Designing a minibinder for 3,4-dihydroxy-2-butanone-4-phosphate synthase

An aspartate set among nonpolar side chains marks this site on 3,4-dihydroxy-2-butanone-4-phosphate synthase from Roseobacteraceae, an enzyme of riboflavin biosynthesis. The binder is a helical protein of 63 residues. All structures and outcomes here are computed, not measured.

Target sequence: MPVTSLLPDRFPSTYVAGPNATLLPHLKSGGLAIFLDPATDQALMFCAARNVSASAINDMATHARGLVSLVLSAEAIDRLGIPMQPVRHRNIGWGQAVSIEARDGITTGISAAERAHTIRTATAPNAGPDDIVSPGHIFPIAIGADDDTARSSNNVLSHLGSVLQLVRIAGGGGAVISQILGAGGEVATVEEAMALAARTSLPTIDEIGMRKCTKLHCVTPARDI

Starting binder: MTPEELLKKLSEILGLEYDPSGNKLSGISKSELIRVLKYIIKYSPDKEEKEIAKKALEYVKSR

Backbone model:
Amino acid sequence: MPVTSLLPDRFPSTYVAGPNATLLPHLKSGGLAIFLDPATDQALMFCAARNVSASAINDMATHARGLVSLVLSAEAIDRLGIPMQPVRHRNIGWGQAVSIEARDGITTGISAAERAHTIRTATAPNAGPDDIVSPGHIFPIAIGADDDTARSSNNVLSHLGSVLQLVRIAGGGGAVISQILGAGGEVATVEEAMALAARTSLPTIDEIGMRKCTKLHCVTPARDI
Amino acid sequence: MTPEELLKKLSEILGLEYDPSGNKLSGISKSELIRVLKYIIKYSPDKEEKEIAKKALEYVKSR
């Protein structure tokens, strides 16, 4: 029985305690975490954008293997002057904006260091339209105030509003994300993502844990952590 | 606990809306709800959440 059980000491559940004192400082330092969505049986890897490192981008590309995207509020997208991508033959878009790159300090733009540089440039406190160019190798996703972006019930990306809110509590400005793929390139299940978390020693959180964390911070005045 | 009371408690746990006209939770399919309930039963360290999820799973499967 213990061999087939996912015991708390092997895979500590974050959803009851929520993101406690260890998860928020971890995110604030630029650490990677895994969001688990049992409703869709999918998961994504994420971190805070403000302090993202080249190693975090490389680890995300290596372990999650999905598209690396930058989640921003719609207000931030507007402030940066980034146009939304046209929507063709879909009911709604996923809130995707045109791809971006930092204007300066870029060669090919695809390296982990240069993607991290682009993300930090776009999320700097005084970032403006002249700091970035399009196209590029960072794919922004805009999240509106009412969180109606990417309304697919079968897609973990429907939770990006919650992910962004958690990262903002950690002081991040924006969220860097990648959906997690399984070994064969299929969309990973929650169980596969939990196994990945164990192999990489990354913390996990689910929607229940995120809701509990944001509820606690709604009682306390919002500020950077 | 009545099915109505059970679903209202579950709606608070999951952050979903309870639809009294259909006695169900809005914003989640039956298959998604079953996956979430099984997940809570298996992984939650909160005994109250586990018990609510067990009762809810029995109710949802009976429908």
């Amino acid at each position: 029985m213990p061999v087939t059980s996912l015991l708390p000491d092997r895979f500590p559940s974050t959803y009851v305690a929520g993101p406690n004192a260890t998860l928020l400082p971890h995110l604030k330092s630029g650490g990677l975490a895994i969001f688990l969505d049992p409703a869709t049986d999918q998961a994504l890897m994420f971190c805070a954008a403000r302090n993202v490192s080249a190693s975090a981008i490389n680890d995300m590309a290596t372990h999650a293997r999905g598209l690396v995207s930058l989640v921003l509020s719609a207000e931030a997208i507007d402030r940066l002057g980034i146009p939304m991508q046209p929507v063709r033959h879909r009911n709604i878009g996923w809130g995707q904006a045109v791809s971006i790159e930092a204007r300066d300090g870029i060669t090919t733009g695809i390296s982990a260091a240069e993607r991290a540089h682009t993300i930090r440039t776009a999320t700097a406190p005084n970032a403006g339209p002249d700091d970035i160019v399009s196209p590029g190798h960072i794919f922004p996703i805009a999240i509106g105030a009412d969180d109606d972006t990417a309304r697919s019930s079968n897609n973990v990306l429907s939770h990006l509003g919650s992910v962004l809110q958690l990262v903002r509590i950690a002081g991040g400005g924006g969220a860097v994300i990648s959906q997690i793929l399984g070994a064969g390139g299929e969309v990973a299940t929650v169980e596969e993502a939990m196994a990945l978390a164990a192999r990489t020693s990354l913390p996990t959180i689910d929607e229940i844990g995120m809701r509990k964390c944001t509820k606690l911070h709604c009682v306390t005045p919002a500020r950077d952590i | 606990m009545t099915p109505e009371e059970l679903l209202k408690k579950l709606s608070e746990i999951l952050g979903l809306e309870y639809d009294p006209s259909g006695n169900k939770l809005s914003g989640i399919s039956k298959s998604e709800l079953i996956r979430v309930l099984k997940y809570i039963i298996k992984y939650s360290p909160d005994k109250e959440e586990k018990e609510i999820a067990k009762k809810a799973l029995e109710y949802v499967k009976s429908r």

Each variant is built from and compared with the parent, the best design so far. Substitutions are always in the binder.

What does R35I, in helix 2, do?

Result: It brings a large predicted loss. Binder R35 hydrogen-bonds to the backbone of A39 in a target loop, whereas the variant cannot be placed reliably. Isoleucine has no side-chain donor, so losing that bond is a likely cause.

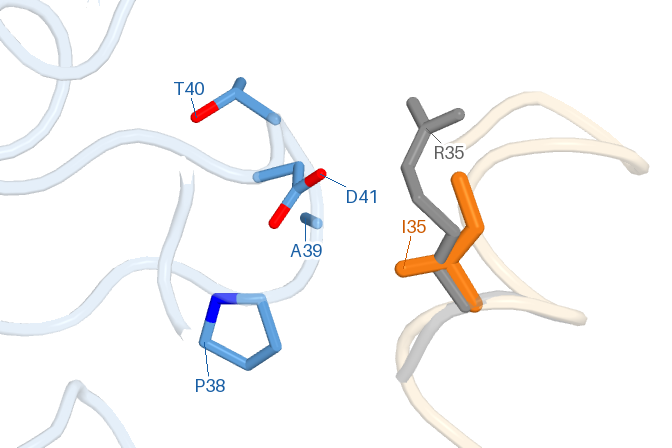
R35I overlaid on the parent's pose, with the old side chain gray, the new one orange, and target P38, A39, T40 and D41 blue. Throughout, dashed lines are the polar contacts of just the one model drawn; the text goes by what most predictions agree on, which may be fewer bonds.

How does I13N, in helix 1, fare?

Result: The variant is a far poorer predicted binder. Binder I13 only grazes target I208 and R211, yet with asparagine no dependable binding mode emerges. Such light contacts explain little; the nonpolar side chain may support the binder's own fold.

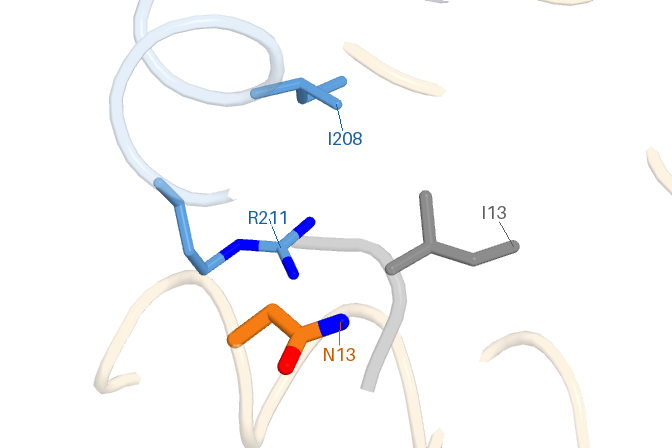
I13N overlaid on the parent's pose, beside target I208 and R211.

What if E32Q removes a charge from helix 2?

Result: The predicted gain is large, and this variant becomes the parent. Glutamine rests against target A39 as glutamate did, while binder P45 loses contact with target Y15. A neutral amide may suit this loop because it is cheaper to shield from water and can donate hydrogen bonds.

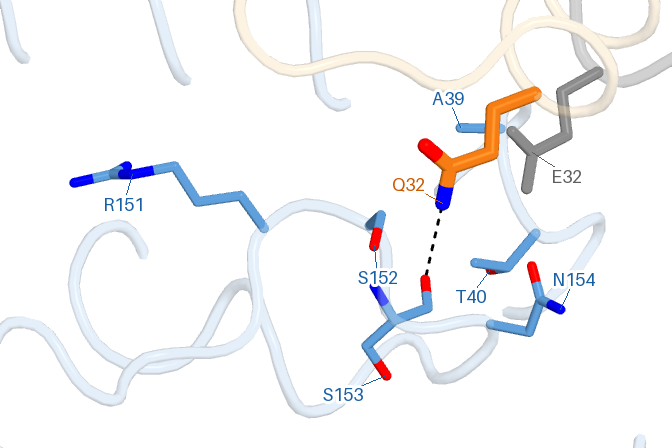
E32Q with target A39, T40 and R151 through N154.

What comes of combining L14V in helix 1 with Y39N and Y43K in helix 2?

Result: The combination is far inferior by the score. In the parent, L14 meets target I208, and Y43 meets target F11 and M194. Binder Y39 nestles against target F11, P38, V190 and D206, hydrogen-bonding to that aspartate. The variant has no convincing placement. Losing both rings probably hurts, but no substitution is isolated.

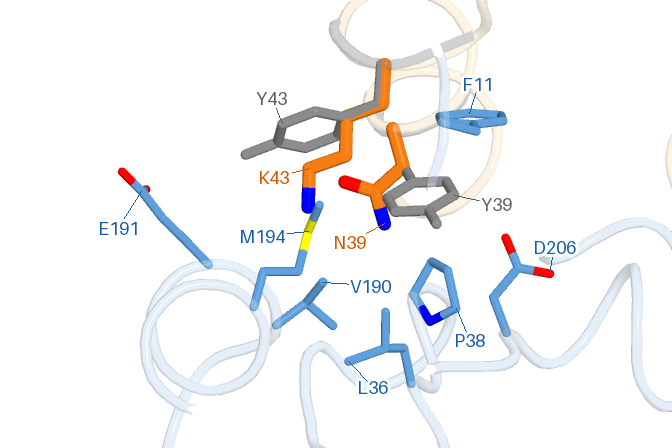
Y39N and Y43K overlaid on the parent's pose, with target F11, P38, V190, M194 and D206.

How does helix 2 respond to V36P?

Result: Proline is predicted to destabilize the complex greatly. Binder V36 touches target P38 and A39; proline keeps only A39, and binder Q32 loses its own contact there. Lacking a backbone NH, proline probably distorts the helix.

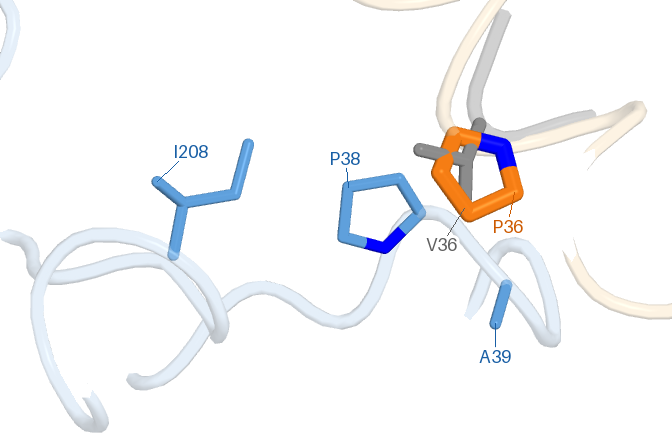
V36P near target P38, A39 and I208.

And V36K at the same position?

Result: This is a large predicted loss. Lysine keeps target A39 and forms a salt bridge with target E207, but gives up P38. The binder shifts, bringing its I13 against target I208. The new contacts apparently cannot replace valine's compact fit against the loop.

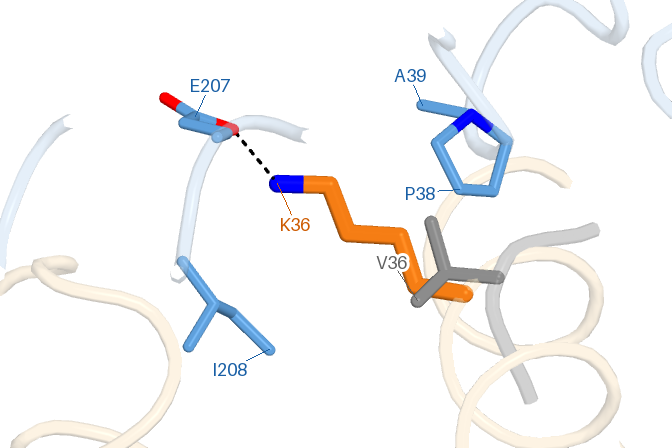
V36K with target P38, A39, E207 and I208.

What happens when I13D, V36W and Y39I come together?

Result: They are predicted to be very harmful. The parent's I13 makes a backbone hydrogen bond to target K212, its V36 lies against target P38 and A39, and its Y39 bonds to target D206. The variant's position is uncertain. Added charge, crowding by tryptophan and the missing hydroxyl could each contribute.

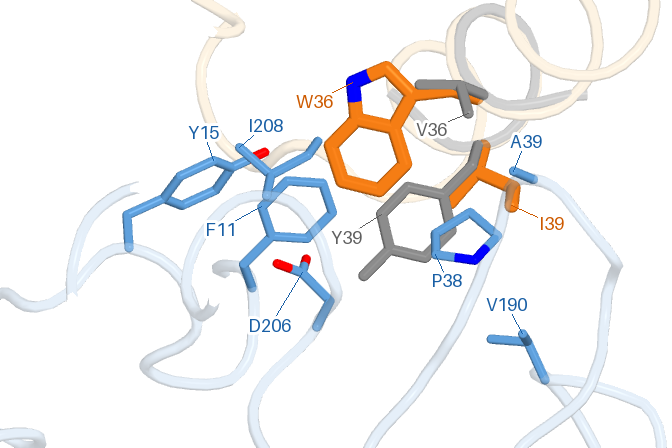
Y39I and V36W overlaid on the parent's pose, with target F11, P38, A39, V190 and D206.

What about E12D and L14M in helix 1, with Y43F in helix 2?

Result: This variant is a better predicted binder and becomes the parent. Binder E12 only brushed target K212, whereas D12 makes a backbone hydrogen bond to it. Binder M14 trades leucine's packing against target I208 for a backbone bond to target R211, and binder G15 gains one to target K215. The ring at binder position 43 keeps target M194 and exchanges F11 for E191. The end of helix 1 may now sit better, though credit belongs to the whole set.

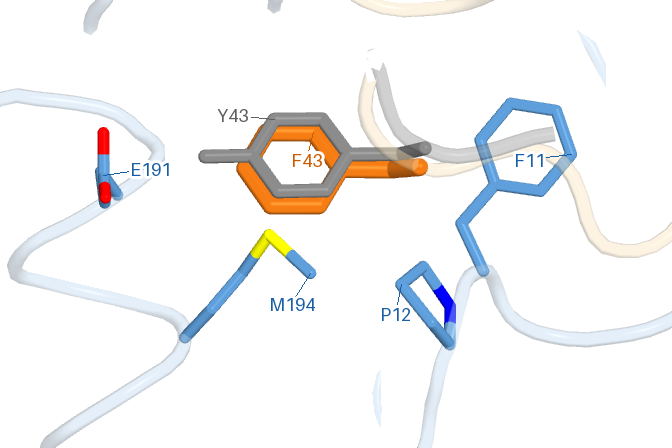
Y43F among target F11, P12, E191 and M194.

What follows from K42R, S44T and P45A, where helix 2 runs into a loop?

Result: By the score, the variant is far inferior. Arginine preserves lysine's salt bridge with target E191, but binder F43 stops packing there. Binder S44 leaned on target F11, while threonine only skims target T14 and Y15. Alanine grazes T14, where proline had no steady partner. A reshaped loop may be responsible.

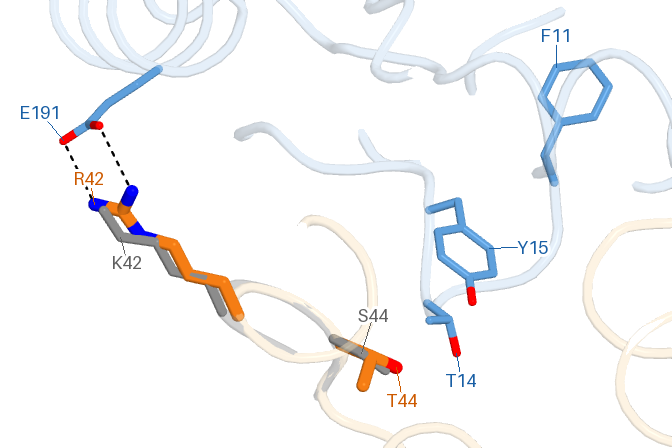
K42R and S44T with target F11, T14, Y15 and E191.

What is the effect of S21A and S29T in loop positions, plus K47E in helix 3?

Result: The set is predicted to be harmless but offers no clear gain, so the parent stays. None of these positions steadily touches the target before or after, which probably explains the tolerance.

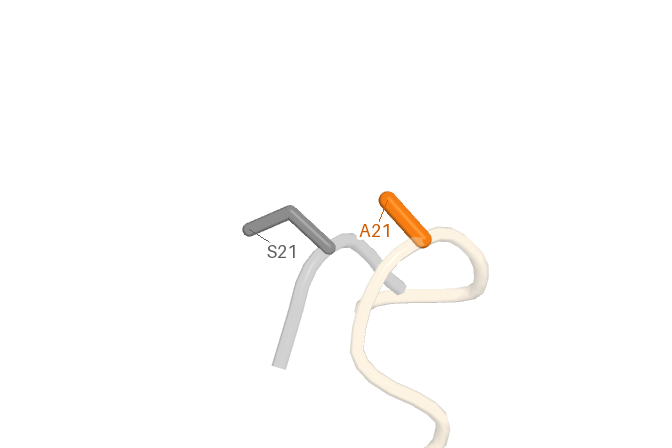
S21A, with no target residue close enough to draw.

How does I13V, which removes one carbon, compare?

Result: It gives a poorer predicted binder. The backbone hydrogen bond to target K212 survives, so that contact does not explain the loss. As with asparagine, helix 1 may miss isoleucine's nonpolar bulk.

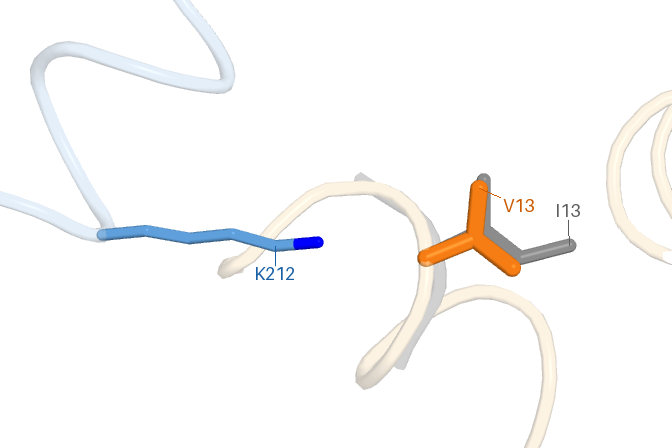
I13V beside target K212.

What does the larger ring of F43W bring?

Result: Predicted binding is essentially unchanged, and the parent keeps F43. Tryptophan retains target M194 and touches target Y15 instead of E191, suggesting room for either aromatic side chain.

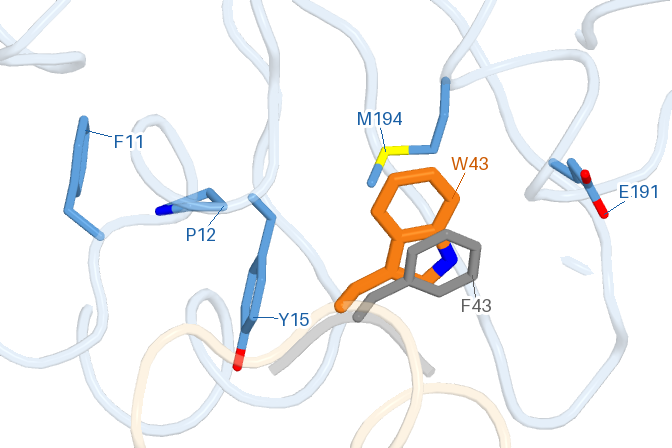
F43W with target F11, Y15, E191 and M194.

What if E49D shortens an acidic side chain in helix 3?

Result: The substitution is predicted to be harmful. Binder E49 lightly touches target F11, while aspartate has no steady partner. Binder G15 also loses its backbone bond to target K215, so the effect may be indirect.

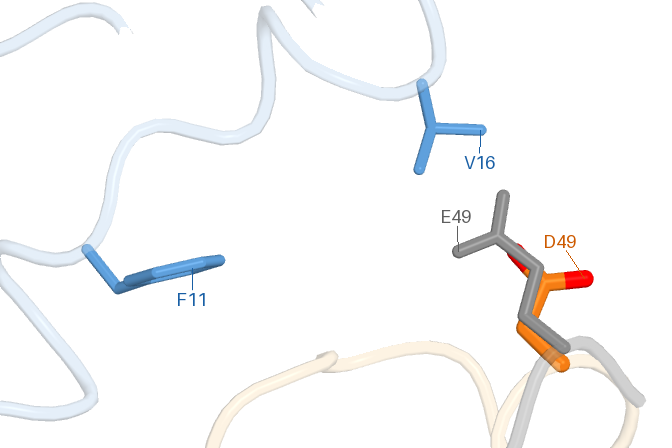
E49D near target F11 and V16.

How do G15Y, just after helix 1, and Y39L and F43V in helix 2 work together?

Result: They are predicted to destabilize the complex severely. In the parent, G15 bonds to target K215, Y39 to target D206, and F43 covers target E191 and M194. No trustworthy arrangement emerges for the variant. Removing both helix 2 rings is again a plausible cause, though replacing glycine could also matter.

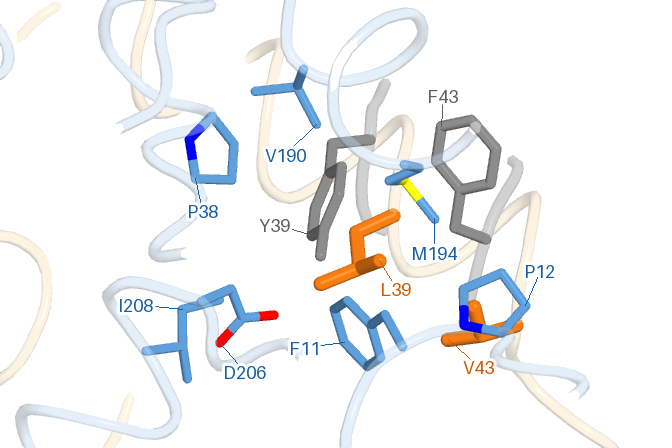
Y39L and F43V overlaid on the parent's pose, with target F11, P38, V190, M194 and D206.

What does G15W do alone?

Result: It is inferior by the score. Tryptophan lies against target K212, K215 and L216, and its backbone bonds to target R211 instead of K215. Binder I13 loses its bond to target K212. Glycine may allow a turn out of the helix that is worth more than extra packing.

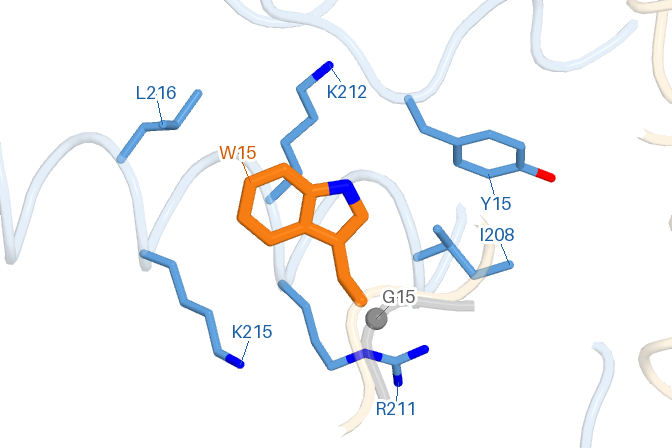
G15W with target R211, K212, K215 and L216.

What happens when E49M puts a nonpolar side chain in helix 3?

Result: A large predicted loss follows. Methionine grazes target F11 as glutamate did, but the binder shifts, and its M14 and G15 lose their backbone bonds to target R211 and K215. Taken with E49D, this suggests that both length and charge help position the binder, although the local contacts do not show how.

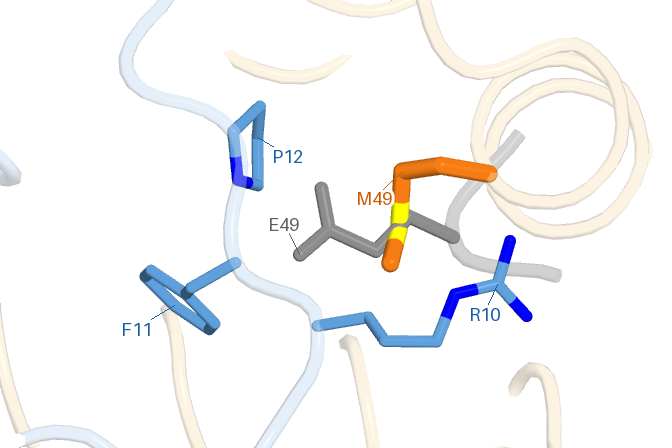
E49M near target R10, F11 and P12.

The best design overall carries E32Q, E12D, L14M and Y43F. It is a far better predicted binder than the start, and its interface is modelled with confidence.

Final binder: MTPEELLKKLSDIMGLEYDPSGNKLSGISKSQLIRVLKYIIKFSPDKEEKEIAKKALEYVKSR

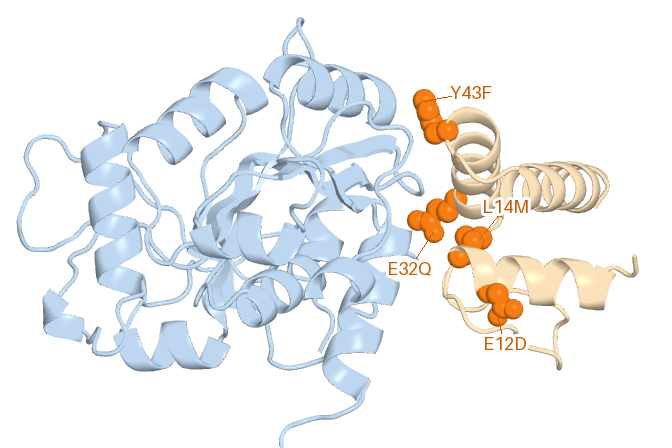
The final complex, with the target pale blue, the binder pale orange, and side chains that differ from the start as orange spheres.

So what does this target want? Along binder helix 2, the predictions favor a neutral amide at 32, which in the final model touches target A39 and hydrogen-bonds to the backbone of target S153. They favor arginine at 35, bonding to the backbone of target A39, and compact valine at 36, against target P38 and A39. Binder Y39 combines nonpolar packing with a bond to target D206, though it is only ever replaced alongside other residues. Position 43 accepts phenylalanine or tryptophan against target M194. Beside it, binder K42 pairs with target E191, and binder S44 meets target F11.

The predictions also favor backbone hydrogen bonds from binder positions 12 to 15 to target R211, K212 and K215, with isoleucine at 13, glycine at 15 and, farther away, glutamate at 49. They disfavor proline or lysine at 36, a smaller or polar residue at 13, bulk at 15, and combinations that strip the rings from helix 2 or rework the loop after it.